Interviewer: The target is a MarR-type helix-turn-helix protein from Bacilli: MDLRKLSQLLYQIKIISQEGTALFEKKTGFSLTRYELLMFLSEHGECLQSQIQLEMKIDNAAISRHLKILEEKGYVIRKRNPENNREVFVLLSEKATKELAQCEKDHQNSNNSLCLSLSEKELIELTRLLDKLYQNTDE

The starting binder is a nanobody: QWQLVESGGGLVQAGGSLRLSCTASGFTVSKNIAGWYRQTAGNEREWVAFIFKFGITFYADSVKGRFTISRDNAKNTVYLQMNSLKPEDTAVYYCAADRNEDDPFSWGQGTPVTVSS

Predicted starting complex, target first:
């Protein structure tokens, strides 16, 4: 594959990602990254900030900025471990729990819901190909 | 020397729940696509659920809303939580992992599930 073709492919992925995240935020009211962070907490319960960073593959500065925004909005509670100053526990608030549930309900009931123009078979194949492209952290 | 070991199968009444576990050894489950299949006598294995590296999940239509796939990376284990079980869910359940594109799926030995009406 020549460099130009590789460049064009990566640029297409970049544009699709940018437009998808913008649409997600417009339709849901949540940035994609902060929604994923809230859902992680919803599914896993109280976590160390370092666990969230590792599992979500978010760099250290970015995780701190996202959690600060979420804390200021009342969606998460952060508590520094008094016995270990480097440990910060993160917990989903009741407000966030209720709003995430309402967001899912609104998505399921709406005719202007977020949709990809792909069949389920195509979604599975796209996800497989994206996993294959993602090689640089676990290999 | 890789291995997948399923557990948690058994006999359950319709409407009940079971949780299947699949523990991997010899490879890391979170670095692979993992999933569950099931098979009834005389039929091909049918897929049930997949979980991908980034945690995205997919479910067969017949189990959507009733089954949940998850994993615990610390225990190198994939789970299938099966709720609201029906007699048609009776099958041998197999854990599967796609360790890379060039290898066939790795399979466990299977764990039988029987749902009585």
């Amino acid at each position: 594959m020549d460099l130009r073709k590789l460049s064009q492919l990566l640029y297409q992925i970049k544009i699709i990602s940018q437009e998808g995240t913008a649409l997600f935020e417009k339709k849901t009211g949540f940035s994609l990254t902060r929604y994923e962070l809230l859902m992680f907490l919803s599914e896993h319960g109280e976590c160390l900030q370092s666990q969230i960073q590792l599992e979500m593959k978010i760099d250290n500065a970015a995780i701190s900025r996202h959690l600060k925004i979420l804390e200021e909005k009342g969606y998460v509670i952060r508590k520094r471990n008094p016995e270990n100053n480097r440990e910060v526990f993160v917990l989903l608030s009741e407000k966030a729990t209720k709003e995430l549930a309402q967001c899912e309900k609104d998505h399921q009931n709406s005719n202007n819901s977020l949709c990809l123009s792909l069949s389920e078979k195509e979604l599975i194949e796209l996800t497989r190909l994206l996993d294959k492209l993602y090689q640089n952290t676990d290999e | 020397q890789w291995q997948l070991v399923e557990s948690g199968g058994g006999l359950v009444q319709a409407g009940g729940s079971l949780r299947l576990s699949c523990t991997a050894s010899g490879f890391t489950v979170s670095k692979n696509i993992a999933g569950w299949y099931r098979q009834t006598a005389g039929n091909e294995r049918e897929w049930v659920a997949f979980i991908f590296k980034f945690g995205i999940t997919f479910y067969a239509d017949s189990v959507k809303g009733r089954f949940t796939i998850s994993r615990d990376n610390a225990k190198n284990t994939v789970y299938l939580q099966m709720n609201s079980l029906k007699p048609e869910d009776t099958a041998v359940y197999y854990c599967a992992a796609d360790r890379n594109e060039d290898d066939p799926f790795s399979w466990g030995q299977g764990t039988p599930v029987t749902v009585s009406s």

Where do they meet?

Designer: Mostly along a helical stretch of the target, Glu120 to Gln135. Numbering runs sequentially along each chain, without an antibody scheme. The binder's CDR2 loop lays Phe52, Phe54, Ile56 and Phe58 along this stretch. In its framework, Trp47 rests on target Ile124 and Lys64 pairs with target Glu120. All structures and binding outcomes here are predictions, with no measurements behind them.

Interviewer: Binder Glu101, in CDR3, only grazes target Arg128. Tighter or looser binding after Glu101→Asp?

Designer: Neither, really, in the prediction, so Glu101 stays. The shorter acid forms salt bridges with target Arg128 and Lys132, but exposed charge pairs may earn little once they shed their water.

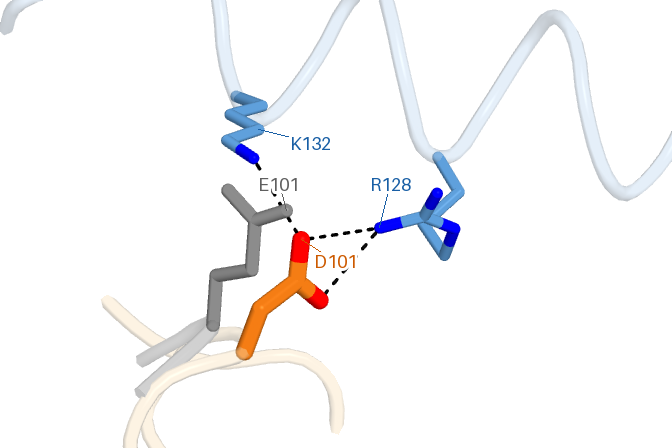
Glu101→Asp near target Arg128 and Lys132, with the old side chain gray, the new one orange and target residues blue. Here and below, any dashes link polar atoms that lie close in one sampled model; the text counts only contacts that most of the models share.

Interviewer: Binder Phe58 lies against target Leu123, Ile124 and Thr127. Is binding gained or reduced with Phe58→Arg?

Designer: Predicted binding is sharply reduced, and the variant has no reliable placement on the target. This largely nonpolar patch probably suits a ring much better than a charge.

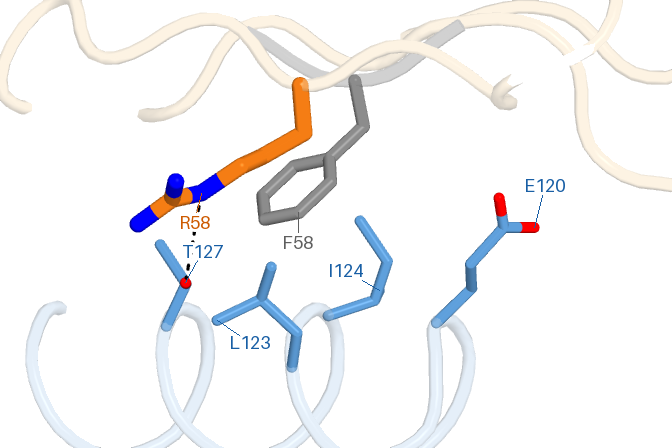
Phe58→Arg with target Glu120, Leu123, Ile124 and Thr127.

Interviewer: Asn100, in the binder's CDR3, has no lasting target contact. What does Asn100→Leu do to binding?

Designer: It strengthens predicted binding, making this the running best. Leucine settles against target Asp131. Elsewhere, binder Phe50 meets target Ile124 and binder Asp98 pairs with target Arg128, while binder Asn73 loses its hydrogen bond to target Glu55. A nonpolar side chain may help seat the loop on the helix.

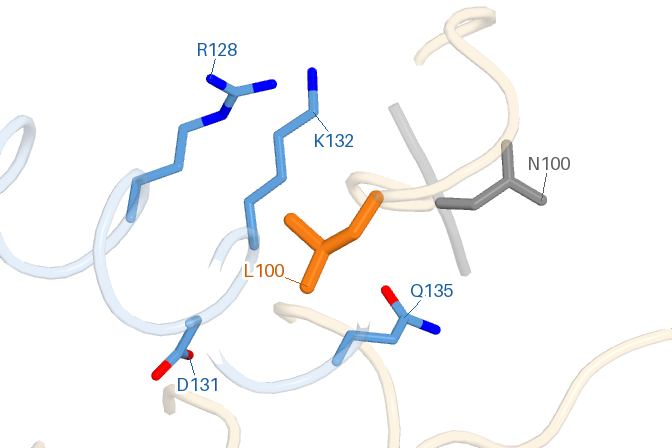
Asn100→Leu with target Arg128, Asp131, Lys132 and Gln135.

Interviewer: Binder Ile56 touches target Thr127. Is Ile56→Tyr worth it?

Designer: Probably not; binding is predicted to fall steeply. No convincing bound arrangement emerges, perhaps because tyrosine is too bulky beside that threonine.

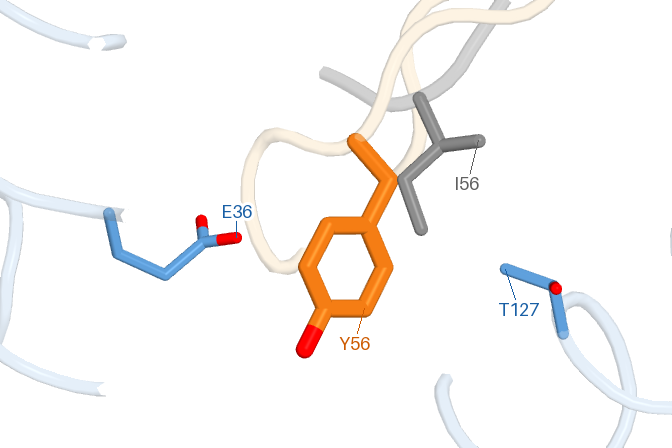
Ile56→Tyr with target Glu36 and Thr127.

Interviewer: In the running best, CDR3's Asp98 has that salt bridge to target Arg128. Tighter or looser after Asp98→Gln?

Designer: Much looser, as modelled, and the binder's position becomes uncertain. Neutral glutamine cannot form a salt bridge, which suggests the charge matters.

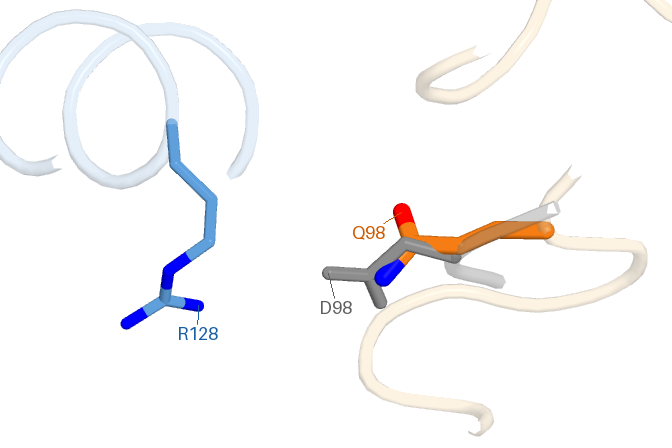
Asp98→Gln beside target Arg128.

Interviewer: Binder Lys53, in CDR2, leans on target Asp131 and makes a backbone hydrogen bond to it. Is binding gained or reduced with Lys53→His?

Designer: Reduced, by prediction. Histidine keeps the hydrogen bond but leans on target Tyr134 instead. Binder Phe54 also reaches target Lys57, and binder Leu100 reaches target Gln135. Those additions may not repay the lost packing against Asp131.

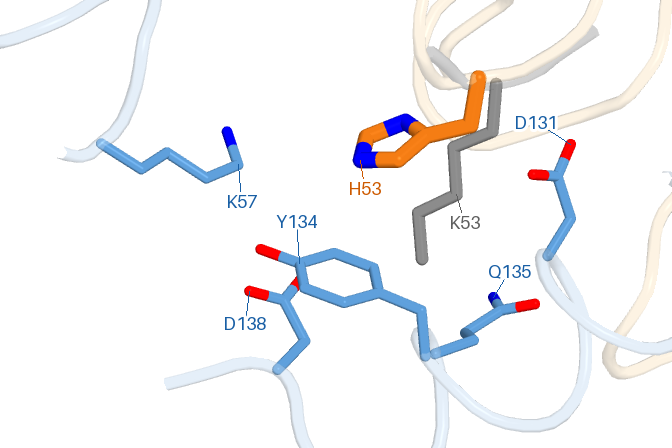
Lys53→His with target Lys57, Asp131, Tyr134 and Gln135.

Interviewer: Binder Phe52 spans target Thr127, Arg128 and Asp131. What does Phe52→Asp do?

Designer: It greatly weakens computed binding and leaves no dependable model of the complex. Removing a broad ring and putting an acid near target Asp131 probably outweighs any attraction to Arg128.

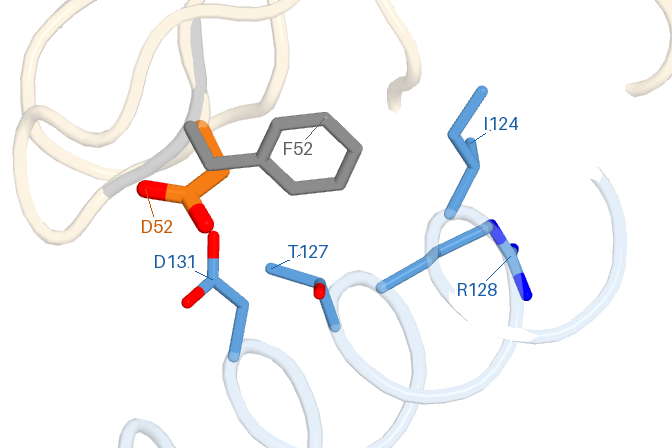
Phe52→Asp, laid onto the earlier design's pose, with target Ile124, Thr127, Arg128 and Asp131.

Interviewer: Ile33, in the binder's CDR1, rests against target Arg128. Is Ile33→Asp worth making?

Designer: Probably not; a large loss is predicted, with no clear docking position. Arginine has a hydrocarbon stem as well as a charged tip, and this position may need to pack against the stem.

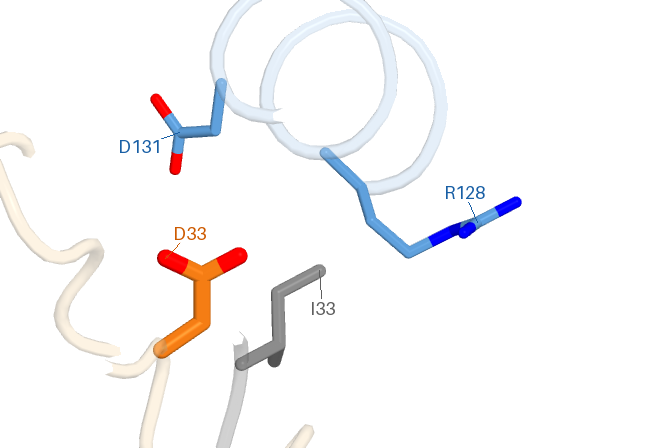
Ile33→Asp with target Arg128 and Asp131.

Interviewer: In the running best, binder Glu101 sits against target Gln135. Tighter or looser after Glu101→Val?

Designer: Looser, the prediction says. Valine touches target Arg128, but binder Ile33 and Asp98 both lose their hold on that arginine, and binder Phe50 leaves target Ile124. Since aspartate is tolerated, an acid here may help keep the neighboring contacts arranged.

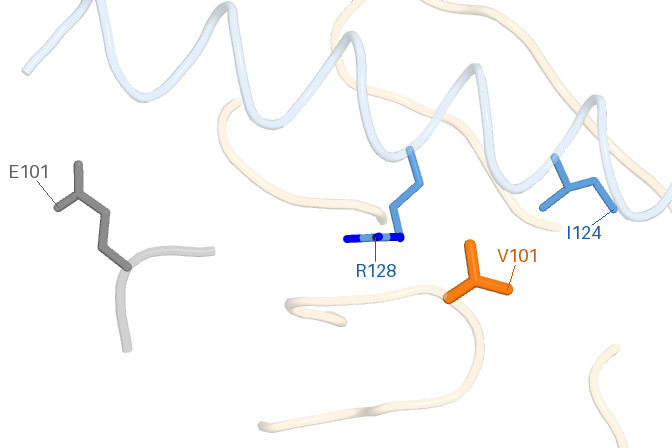
Glu101→Val, with the old binder laid onto the new pose, near target Ile124 and Arg128.

Interviewer: Binder Lys53 still has its packing and backbone bond to target Asp131. Is binding gained or reduced with Lys53→Leu?

Designer: Gained, as computed, so Leu53 joins Leu100 in the running best. Both contacts with Asp131 survive. Binder Lys31 adds a backbone hydrogen bond to target Gln135, while binder Phe50 slips off target Ile124. Leucine may fill the space more snugly than flexible lysine or flat histidine, and the positive charge appears dispensable.

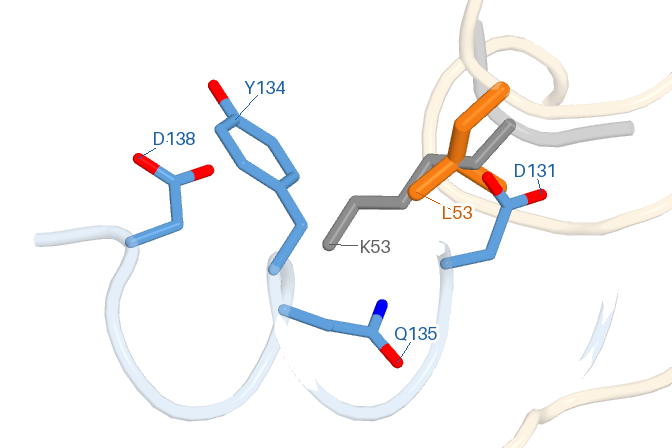
Lys53→Leu with target Asp131, Tyr134, Gln135 and Asp138.

Interviewer: Binder Phe54 lies against target Tyr134. What does Phe54→Tyr do to binding?

Designer: It weakens predicted binding severely. The new ring only brushes target Met56, Asp131 and Tyr134. Accommodating the added hydroxyl probably pulls it out of close contact.

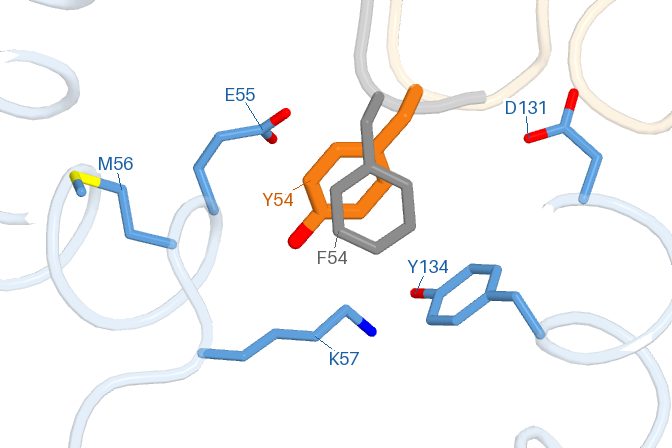
Phe54→Tyr with target residues including Met56, Asp131 and Tyr134.

Interviewer: Binder Asp98 remains paired with target Arg128. Is Asp98→Glu worthwhile?

Designer: Not for binding; no real change is expected, so Asp98 stays. Glutamate keeps the salt bridge. Set beside the glutamine variant, this suggests charge matters more than length.

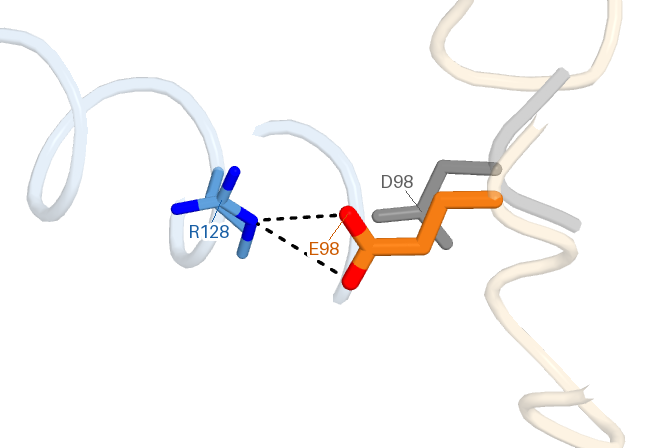
Asp98→Glu beside target Arg128.

Interviewer: Binder Leu100 now touches target Arg128, Asp131, Lys132 and Gln135. Tighter or looser after Leu100→Trp?

Designer: Neither, really, as modelled, and leucine stays. Tryptophan rests only on Gln135. Its broad ring may compensate, though the contacts alone don't explain the tie.

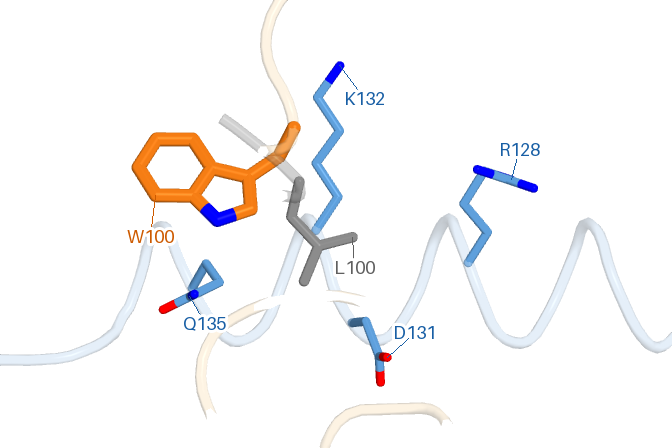
Leu100→Trp with target Arg128, Asp131, Lys132 and Gln135.

Interviewer: Back to binder Phe54, against target Tyr134. Is binding gained or reduced with Phe54→His?

Designer: Heavily reduced in the prediction, with no trustworthy bound structure. Histidine and tyrosine are both more polar than phenylalanine, so this spot seems to need a nonpolar ring.

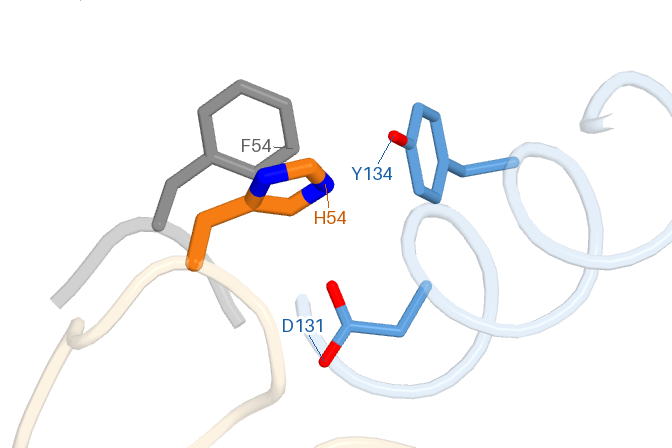
Phe54→His with target Asp131 and Tyr134.

Interviewer: Pro104, in the binder's CDR3, makes no consistent target contact. What does Pro104→Lys do?

Designer: It strengthens modelled binding and enters the running best. Lysine makes no consistent contact either, but neighboring binder Asp103 gains a salt bridge to target Lys132. Replacing rigid proline may free the loop to position that acid.

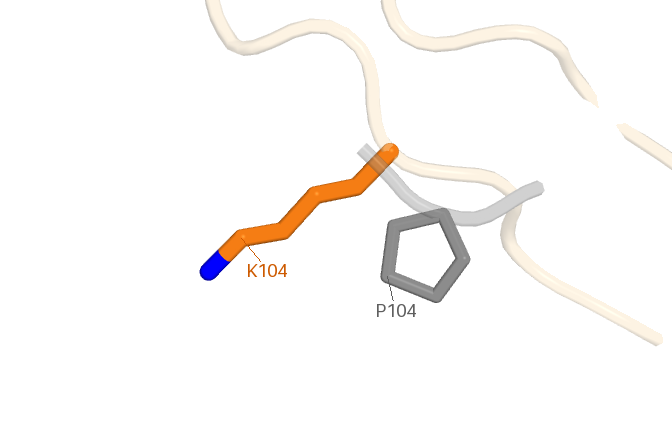
Pro104→Lys, with no target residue close enough to draw.

Interviewer: Which variant is best overall?

Designer: The one carrying Lys53→Leu, Asn100→Leu and Pro104→Lys. It is predicted to bind far better than the start, with moderate confidence in its interface. Its sequence is: QWQLVESGGGLVQAGGSLRLSCTASGFTVSKNIAGWYRQTAGNEREWVAFIFLFGITFYADSVKGRFTISRDNAKNTVYLQMNSLKPEDTAVYYCAADRLEDDKFSWGQGTPVTVSS

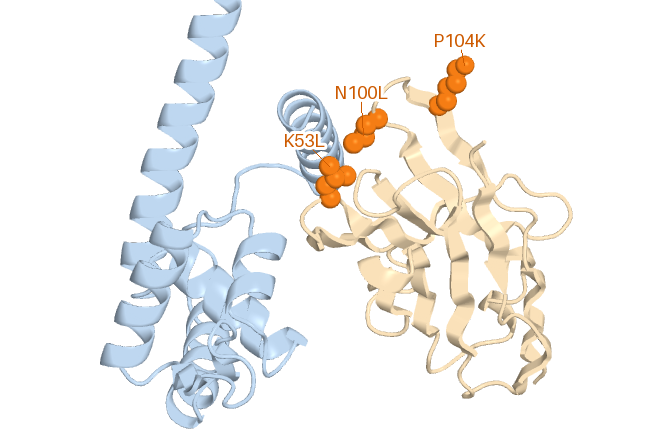
The final complex, with the target pale blue, the binder pale orange and side chains that differ from the start as orange spheres.

Interviewer: So what does this target want from a binder?

Designer: The predictions favor nonpolar packing along the helix, even over its charged residues. That means binder Phe58 on target Leu123, Ile124 and Thr127, binder Ile56 on target Thr127, binder Phe52 and Ile33 on target Arg128, and binder Phe54 on target Tyr134. Beside target Asp131, they favor leucine at binder positions 53 and 100, with tryptophan tolerated at 100.

They also favor CDR3 acids facing target Arg128 and Lys132: aspartate or glutamate at 98, and Asp103, apparently helped by the mutation to lysine at 104.

In the binder, they argue against arginine at 58, aspartate at 33 or 52, tyrosine at 56, histidine at 53, a more polar ring at 54, and giving up the acid at 98 or 101.